Mutating a minibinder against a DUF6368 family protein

The surface our binder covers is built mostly from beta strands and their neighboring loops, and it mixes hydrophobic patches with acidic side chains. It belongs to a DUF6368 family protein from Streptomyces. The binder is a 64-residue minibinder that meets it with two helices. Every structure and binding outcome here is computed by a model rather than measured.

Target sequence: MTGPVLVVELPRALSQAALSRLHVLLLSSSTCCEDHGGATFDVSVPGGALGIRSGEGPRPFLVGVGDSVLGTTDDDGEMHVAGLIGFVPTHSITVSAMFNDAVDHTATALLTAAVLDAVGEGVAWAELRYGQESSVAGLEGVIATTTEPPMAYGSAGFLRAWAAQPAFRLVK

Starting binder: MRSFKKRRKLAKKQVIKFILLHLEDIMKRYFGDDDELTEEELEELIKEIEKFLKKYKDYFGLDD

Structure prediction before any mutation:
């Protein structure tokens, strides 16, 4: 059963320096495999590398650098997103957990926060479940929330604050 | 509600694209400039494909 996916939207392609910092982060946090010139990484992340309790073995993730997910839709949504986050998204980093346990949801958020810190730019987004808006709206680092579609947009700090809540879980 | 599915679906499509690029690289290692595989190379390719399918089966809706 696949786990959750978080996406970091970016205003431009990562610089060589930012890509290098991303690569260093992934190597230092896990085992890293480069599949396509450094654009796609299979990583196994021990919980301890993210500050999560020790448990079963490392959690597997797929991290990919590519085109914007939200910016590839050809509709008014692209302009709306730009108004919310302050830039037109053109590229993205996708963080996908391969397992769906509670630890994988927390690890997805914390790894994505680390990715944001490493690359130094971008905004993460997540789809919200019904009723989650009130639990995220006041959190540190929230940039915007919407109701149709129900989304939160935020920084690394937002992801960490959200992941610290009891019963934290992403929409998968 | 339909917007929820669309946004999550777009993110999952991106993940599938990255998985398919991985498969393409496996194939290129064995079918690049050389048209012919040895028995040993074929055995290695089959093992690589089996590992790939086992690793990513849930992304394609393939159950045990």
């Amino acid at each position: 059963m696949t786990g959750p996916v978080l996406v970091v939207e970016l205003p431009r392609a990562l610089s060589q320096a930012a890509l290098s910092r991303l690569h260093v982060l992934l190597l230092s946090s896990s085992t890293c495999c480069e599949d396509h010139g450094g654009a796609t990484f299979d990583v196994s992340v021990p919980g301890g590398a993210l500050g999560i309790r020790s448990g079963e073995g490392p959690r597997p993730f797929l991290v990919g650098v590519g085109d914007s997910v939200l910016g590839t839709t050809d509709d008014d949504g692209e302009m709306h997103v730009a108004g919310l986050i302050g830039f037109v998204p053109t590229h993205s980093i996708t963080v996908s957990a391969m397992f769906n346990d509670a630890v994988d949801h927390t690890a997805t958020a914390l790894l994505t926060a680390a990715v944001l810190d490493a690359v130094g730019e971008g905004v993460a987004w997540a789809e919200l479940r019904y009723g989650q808006e009130s639990s995220v709206a006041g959190l540190e680092g929230v940039i915007a929330t919407t109701t149709e579609p129900p989304m939160a947009y935020g920084s690394a700090g937002f992801l960490r604050a959200w992941a610290a809540q009891p019963a934290f879980r992403l929409v998968k | 509600m339909r917007s929820f599915k669309k946004r999550r679906k777009l993110a999952k499509k991106q993940v599938i694209k990255f998985i398919l690029l991985h498969l393409e690289d496996i194939m290129k290692r064995y079918f690049g400039d050389d048209d012919e595989l040895t028995e040993e190379e074929l055995e290695e390719l089959i093992k690589e494909i089996e590992k790939f399918l086992k690793k990513y089966k849930d992304y394609f809706g393939l159950d045990d």

Mutations are always in the binder. Each design is made from the running best and compared with it, beginning with the starting binder.

Design 1 changes F to K at position 4, R to Y at 7 and L to Q at 21. F4, in the opening loop, rests on target E127, P149 and P150. In the first helix, R7 lies against target L70, W125, P149 and M151, while L21 makes no lasting contact. With these mutations, the predicted verdict for binding is little change, so the start stays. K4 moves to target E148, Q21 remains unengaged, and Y7 keeps the arginine's neighbors. A ring can apparently cover this hydrophobic patch about as well as arginine's long stem.

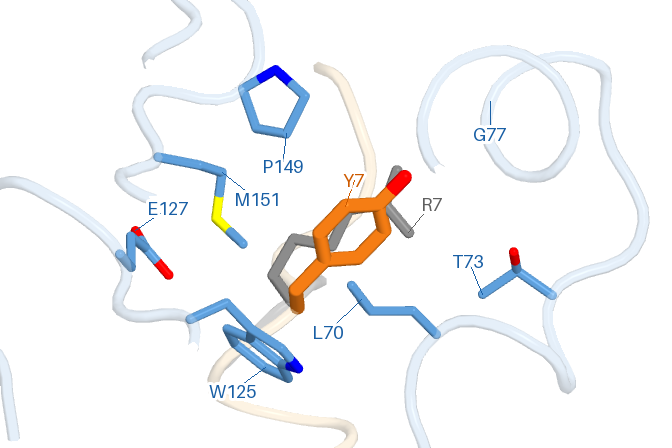
R to Y at position 7 near target L70, W125, P149 and M151, with the old side chain gray, the new one orange and target residues blue. Here and below, any dashes link polar atoms that lie close in one sampled model; some don't hold up in repeat predictions, and the text doesn't count them.

Design 2 changes F to I at position 4, K to M at 55 and Y to R at 56. F4 sits by target P149. In the second helix, K55 forms a salt bridge and Y56 a hydrogen bond with target D42, and both touch target M98. The short version: likely much worse binding. The model finds no reliable placement for the binder. Losing the charge at 55 and the ring at 56 may undo the grip around D42.

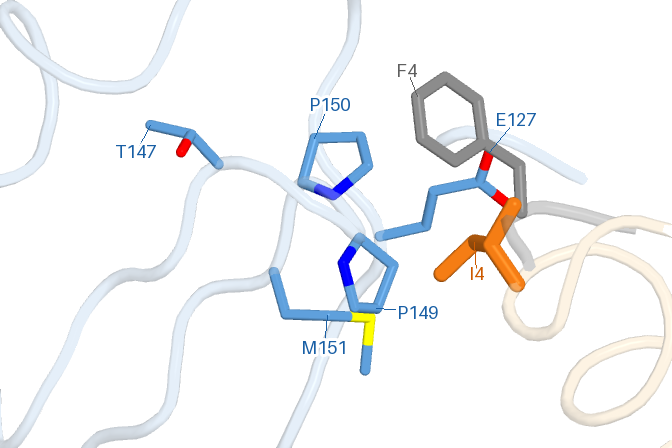
F to I at position 4, near target E127, P149 and P150.

Design 3 changes Y to L at position 56 and Y to D at 59. Y56 bonds to target D42, while Y59 leans on target T2 and hydrogen-bonds to target S96. In this variant, predicted recognition of the target is far poorer, and the binding geometry is uncertain. Leucine cannot supply the hydrogen bond, and a short, charged aspartate is probably a poor substitute for an aromatic surface.

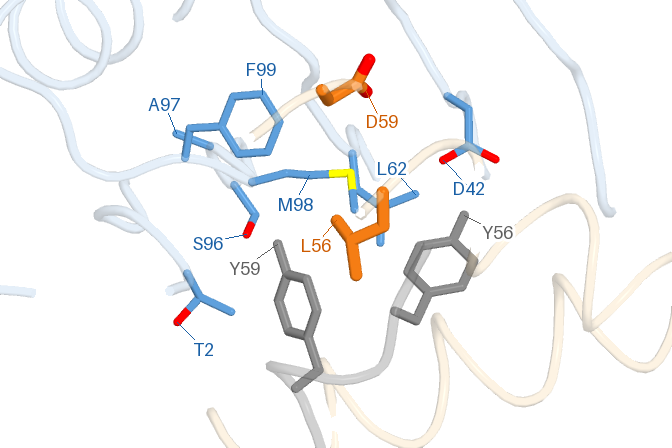
Y to D at position 59 and Y to L at 56, laid onto the earlier pose near target T2, D42, S96 and M98.

Design 4 changes R to Y at position 7, K to R at 55 and Y to W at 59. The old residues contact the target's W125 patch, D42 and M98, and T2 and S96, respectively. In silico, these mutations should hardly alter affinity, and the start stays. Y7 preserves its patch. R55 keeps the salt bridge and adds hydrogen bonds to the backbone of target V43 and F61, while W59 spreads over target T2, V5 and M98. Notice that new contacts need not improve the prediction.

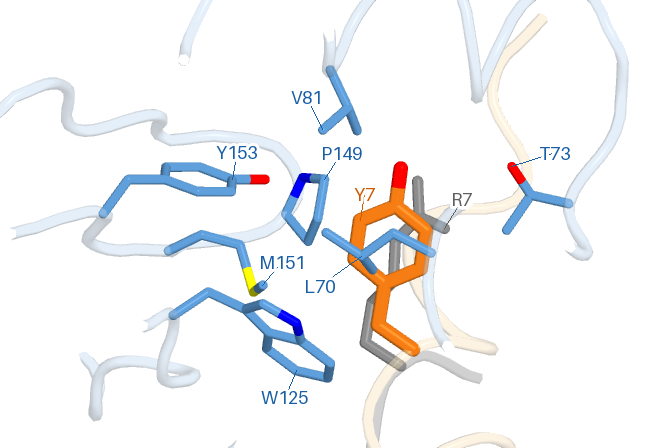
R to Y at position 7, near target L70, W125, P149 and M151.

Design 5 changes L to M at position 10 and Y to E at 59. L10 only grazes target V69 and T73, whereas Y59 engages target T2 and S96. Once these are introduced, the predicted interaction weakens sharply, with no dependable docking. Methionine is a mild substitution, so suspicion falls on another acid replacing the ring at 59.

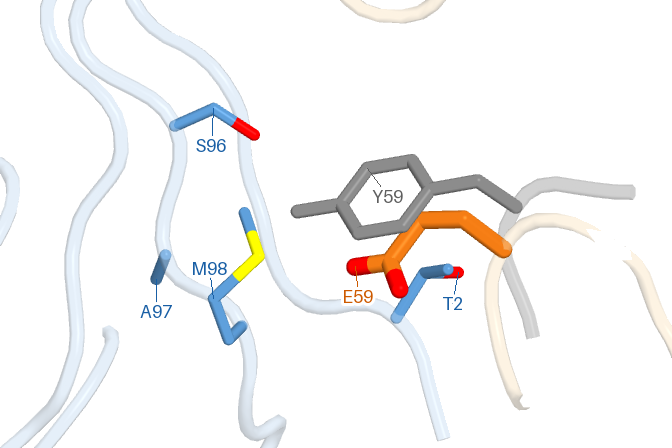
Y to E at position 59, near target T2, S96, A97 and M98.

Design 6 changes S to E at position 3 and Q to I at 14. S3 has no regular partner, while Q14 touches target V69 and hydrogen-bonds to the backbone of target D67. The modelled interaction loses strength against the running best, and the placement becomes unreliable. Isoleucine's side chain cannot make that bond, which may account for the loss.

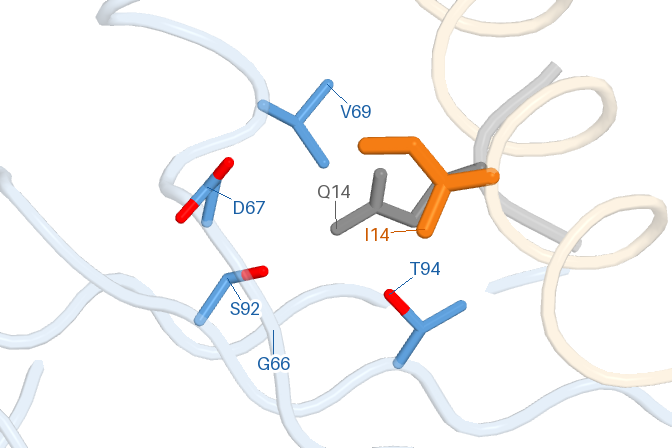
Q to I at position 14, near target G66, D67 and V69.

Design 7 changes R to E at position 8 and L to T at 10. R8 makes a salt bridge and a backbone hydrogen bond with target E127, touches target V171 and bonds to the backbone of target K172. L10 brushes target V69 and T73. If these are introduced, the predicted verdict is severe impairment. No trustworthy complex emerges, plausibly because the charge reversal sets one glutamate against another.

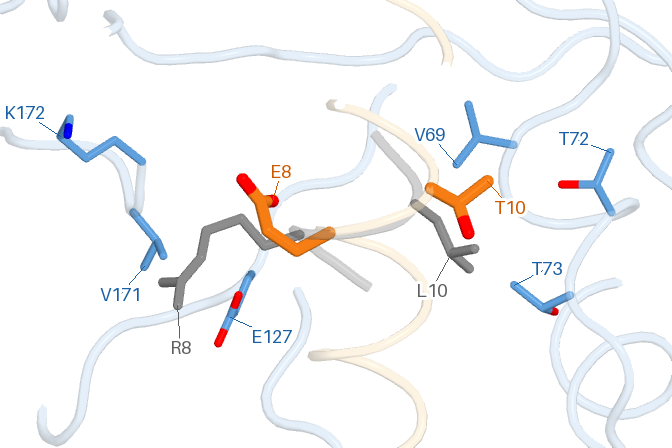
R to E at position 8 and L to T at 10, near target V69, T73, E127 and V171.

Design 8 changes L to D at position 10 and D to A at 58. L10 skims target V69 and T73, and D58 touches target M1 and hydrogen-bonds to its backbone. The short version: likely worse binding. D10 stays peripheral and A58 only brushes target M1 and T2, although binder H22 gains a bond to target D42. The lost bond at 58, or the new acid beside V69, could be responsible.

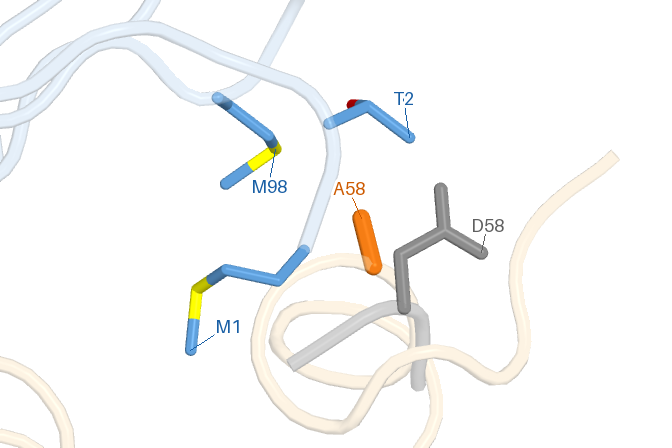
D to A at position 58, near target M1, T2 and M98.

Design 9 changes F to V at position 4, Q to H at 14 and Y to W at 56. The old residues meet the target at P149 and P150, at D67 and V69, and at D42 and M98, respectively. Modelled recognition in this variant is much poorer. Without a credible arrangement of the two chains, there are no contacts to tell us why.

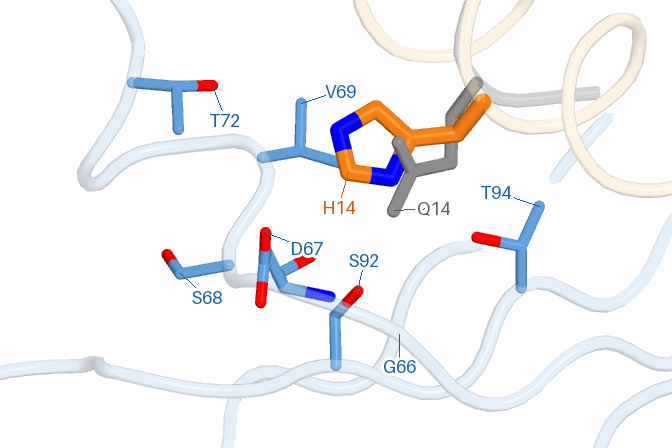
Q to H at position 14, near target D67, S68 and V69.

Design 10 changes R to E at position 8 and Y to R at 59. R8 pairs with target E127, and Y59 with target T2 and S96. In silico, these mutations should lower affinity. E8 sits close to the like charge of E127, supporting the idea of repulsion. R59 touches target M98 and bonds to its backbone, but binder D58 loses its bond to target M1.

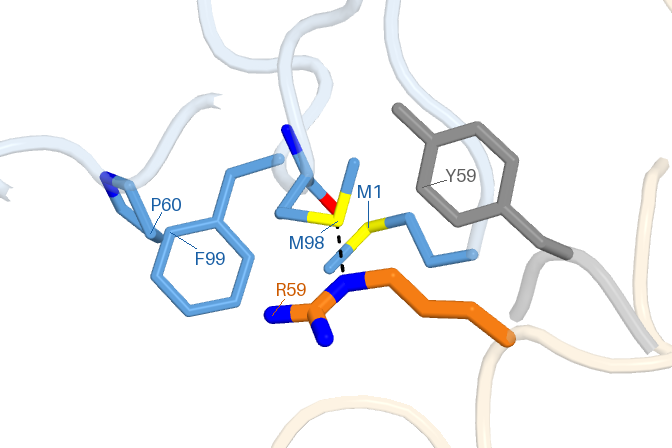
Y to R at position 59, with the old binder laid onto the new pose near target M1, P60, M98 and F99.

Design 11 changes D to H at position 25 and Y to Q at 59. D25, in the first helix, rests against target H36, while Y59 contacts target T2 and S96. Once these are introduced, the computed interaction weakens. H25 touches target H36 and G37. Q59 retains only T2, and binder K55 leaves target M98. Even a neutral side chain seems unable to replace the ring at 59.

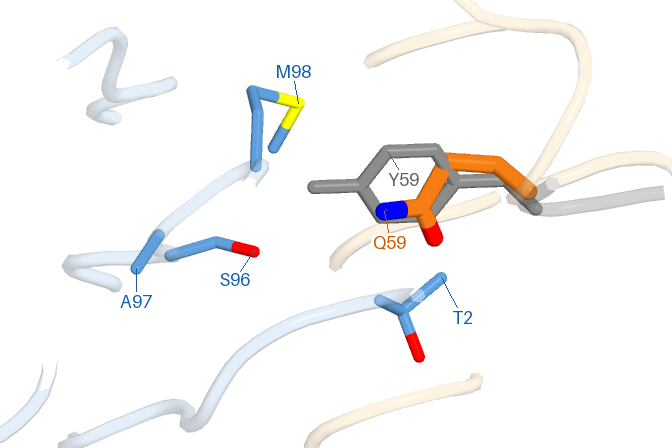
Y to Q at position 59, near target T2, S96 and M98.

Design 12 changes S to M at position 3 and H to Y at 22. S3 has no stable contact, and H22, in the first helix, lightly meets target H36 and D42. The predicted interaction roughly keeps the strength of the running best, which remains the start. M3 finds no partner and Y22 settles against H36, apparently to little effect.

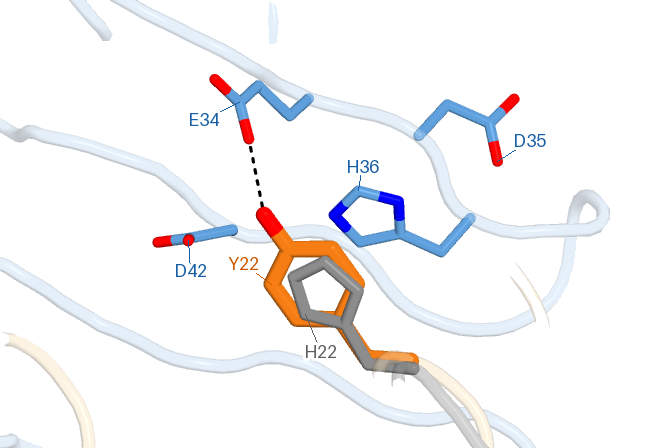
H to Y at position 22, near target H36 and D42.

Design 13 changes K to H at position 5 and R to T at 8. K5, in the opening loop, has no consistent partner, while R8 engages target E127, V171 and K172. If these are introduced, the predicted verdict is improvement, and this becomes the running best. H5 lies against E127 and V171. T8 keeps the backbone bond to E127 and replaces the salt bridge with a hydrogen bond, and binder K6 gains a backbone bond to E127 too. Position 8 therefore needs no positive charge here. The small threonine may leave room for the histidine, though we cannot separate their effects.

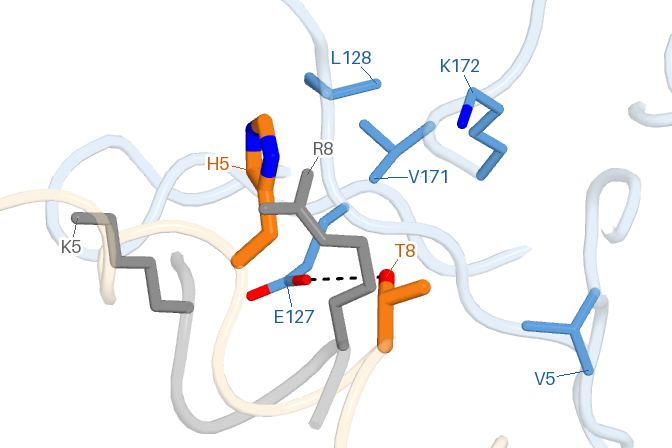
R to T at position 8 and K to H at 5, near target E127, L128, V171 and K172.

Design 14 changes K to Y at position 6, F to I at 18 and Y to L at 56. K6 has its backbone bond to target E127. F18, in the first helix, covers target T40, G64, V65 and T94, and Y56 meets target D42, L62 and M98. The short version: likely worse binding. Y6 keeps the backbone bond, but I18 loses V65 and L56 disengages. Both aliphatic replacements probably fill their sites less well than the rings.

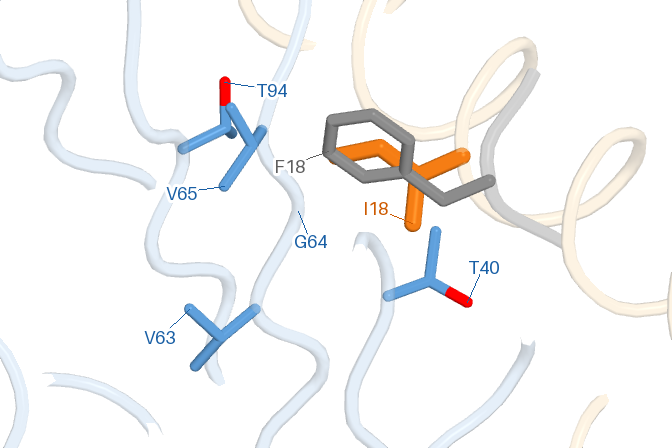
F to I at position 18, near target T40, G64, V65 and T94.

Design 15 changes F to W at position 18, H to R at 22 and K to R at 55. F18 covers the target's G64 patch, H22 touches target H36, and K55 contacts target D42 and M98. Predicted recognition in this variant is better, making it the running best. W18 spans target T40, L62, G64 and T94, where glycine's lack of a side chain plausibly leaves room for a broad ring. R22 hydrogen-bonds to H36. R55 keeps the D42 salt bridge and bonds to target S44 and the backbone of V43 and F61. R55 also appeared in design 4 without a net gain, so credit belongs to the combination.

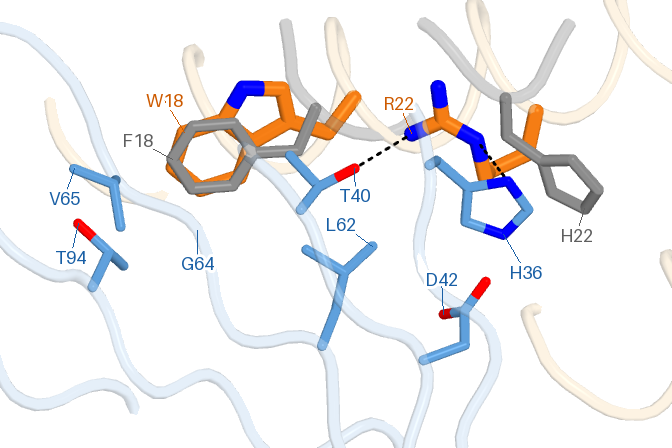
F to W at position 18 and H to R at 22, near target H36, T40, L62, G64 and T94.

Design 16 changes Y to H at position 56 and Y to W at 59. Y56 bonds to target D42, Y59 bonds to target S96 and touches T2, and both lean on target M98. In silico, the pair should raise affinity, and it joins the running best. H56 keeps M98 but gives up the D42 bond, so that bond is dispensable here. W59 covers target T2, G3, V5 and M98 and hydrogen-bonds to the backbone of target A97. Tryptophan offers both a wide face and an NH donor, but given design 4, its benefit may depend on the accompanying mutations.

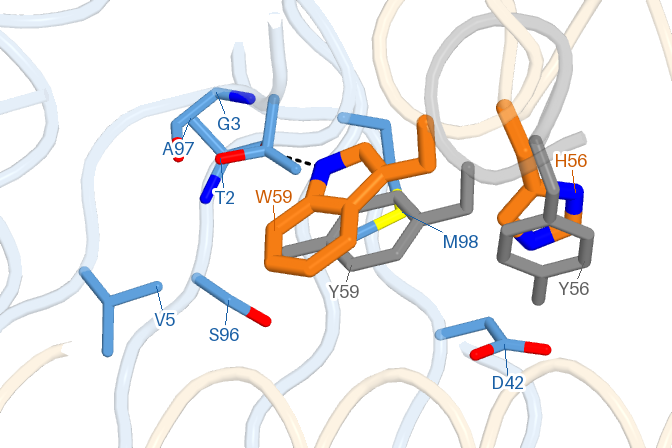
Y to W at position 59 and Y to H at 56, near target T2, V5, D42, A97 and M98.

Design 17 changes R to I at position 7 and W to I at 18. R7 now forms salt bridges with target D75 and E127 besides covering the W125 patch, and W18 lies over target G64. Once these are introduced, the predicted interaction weakens greatly. I7 keeps hydrophobic contacts but loses the salt bridges, and binder K6 loses its backbone bond to E127. I18 has the same neighbors as tryptophan, but presumably covers them less fully.

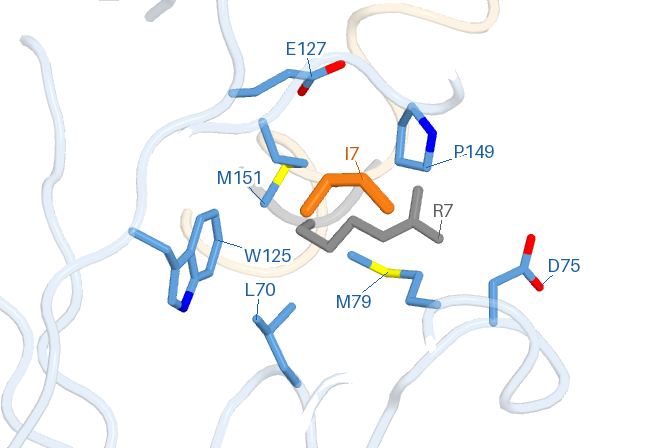
R to I at position 7, near target L70, D75, W125, E127 and M151.

The overall best is design 16, which carries H5, T8, W18, R22, R55, H56 and W59. It is predicted to bind far better than the start, with a confidently modelled interface.

Final binder: MRSFHKRTKLAKKQVIKWILLRLEDIMKRYFGDDDELTEEELEELIKEIEKFLKRHKDWFGLDD

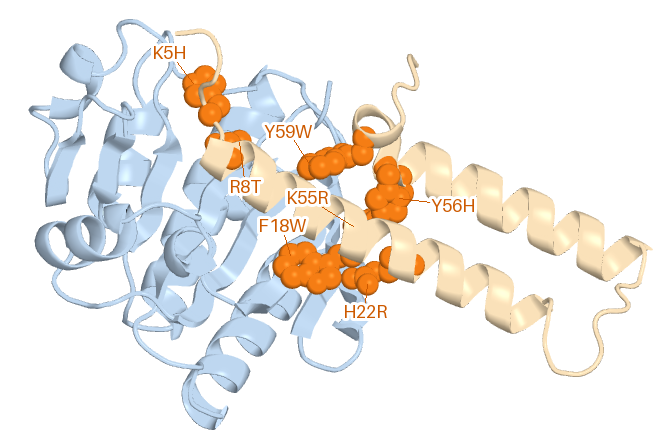
The final complex, with the target pale blue, the binder pale orange and side chains that differ from the start as orange spheres.

What does this target want? Since mutations always came in groups, individual preferences are inferences. Around target E127, the predictions favor backbone hydrogen bonds from binder positions 6 to 8, with histidine at 5 and a small hydroxyl-bearing residue at 8. Position 7 suits arginine, which covers the hydrophobic patch and reaches nearby acids, although tyrosine is tolerated in the starting binder.

Across the strands, the predictions favor large aromatics at binder position 18, over target G64, and at 59, between target T2, V5 and M98. They favor arginines at 22 and 55, which in the final model pair with target D42 and bond to target V43, S44 and F61, respectively. Histidine or tyrosine suits 56, and D58 is worth keeping for its contacts with the target's M98 to N100 loop. The predictions argue against glutamate at 8, isoleucine at 18, leucine at 56 and nonaromatic polar residues, especially acids, at 59.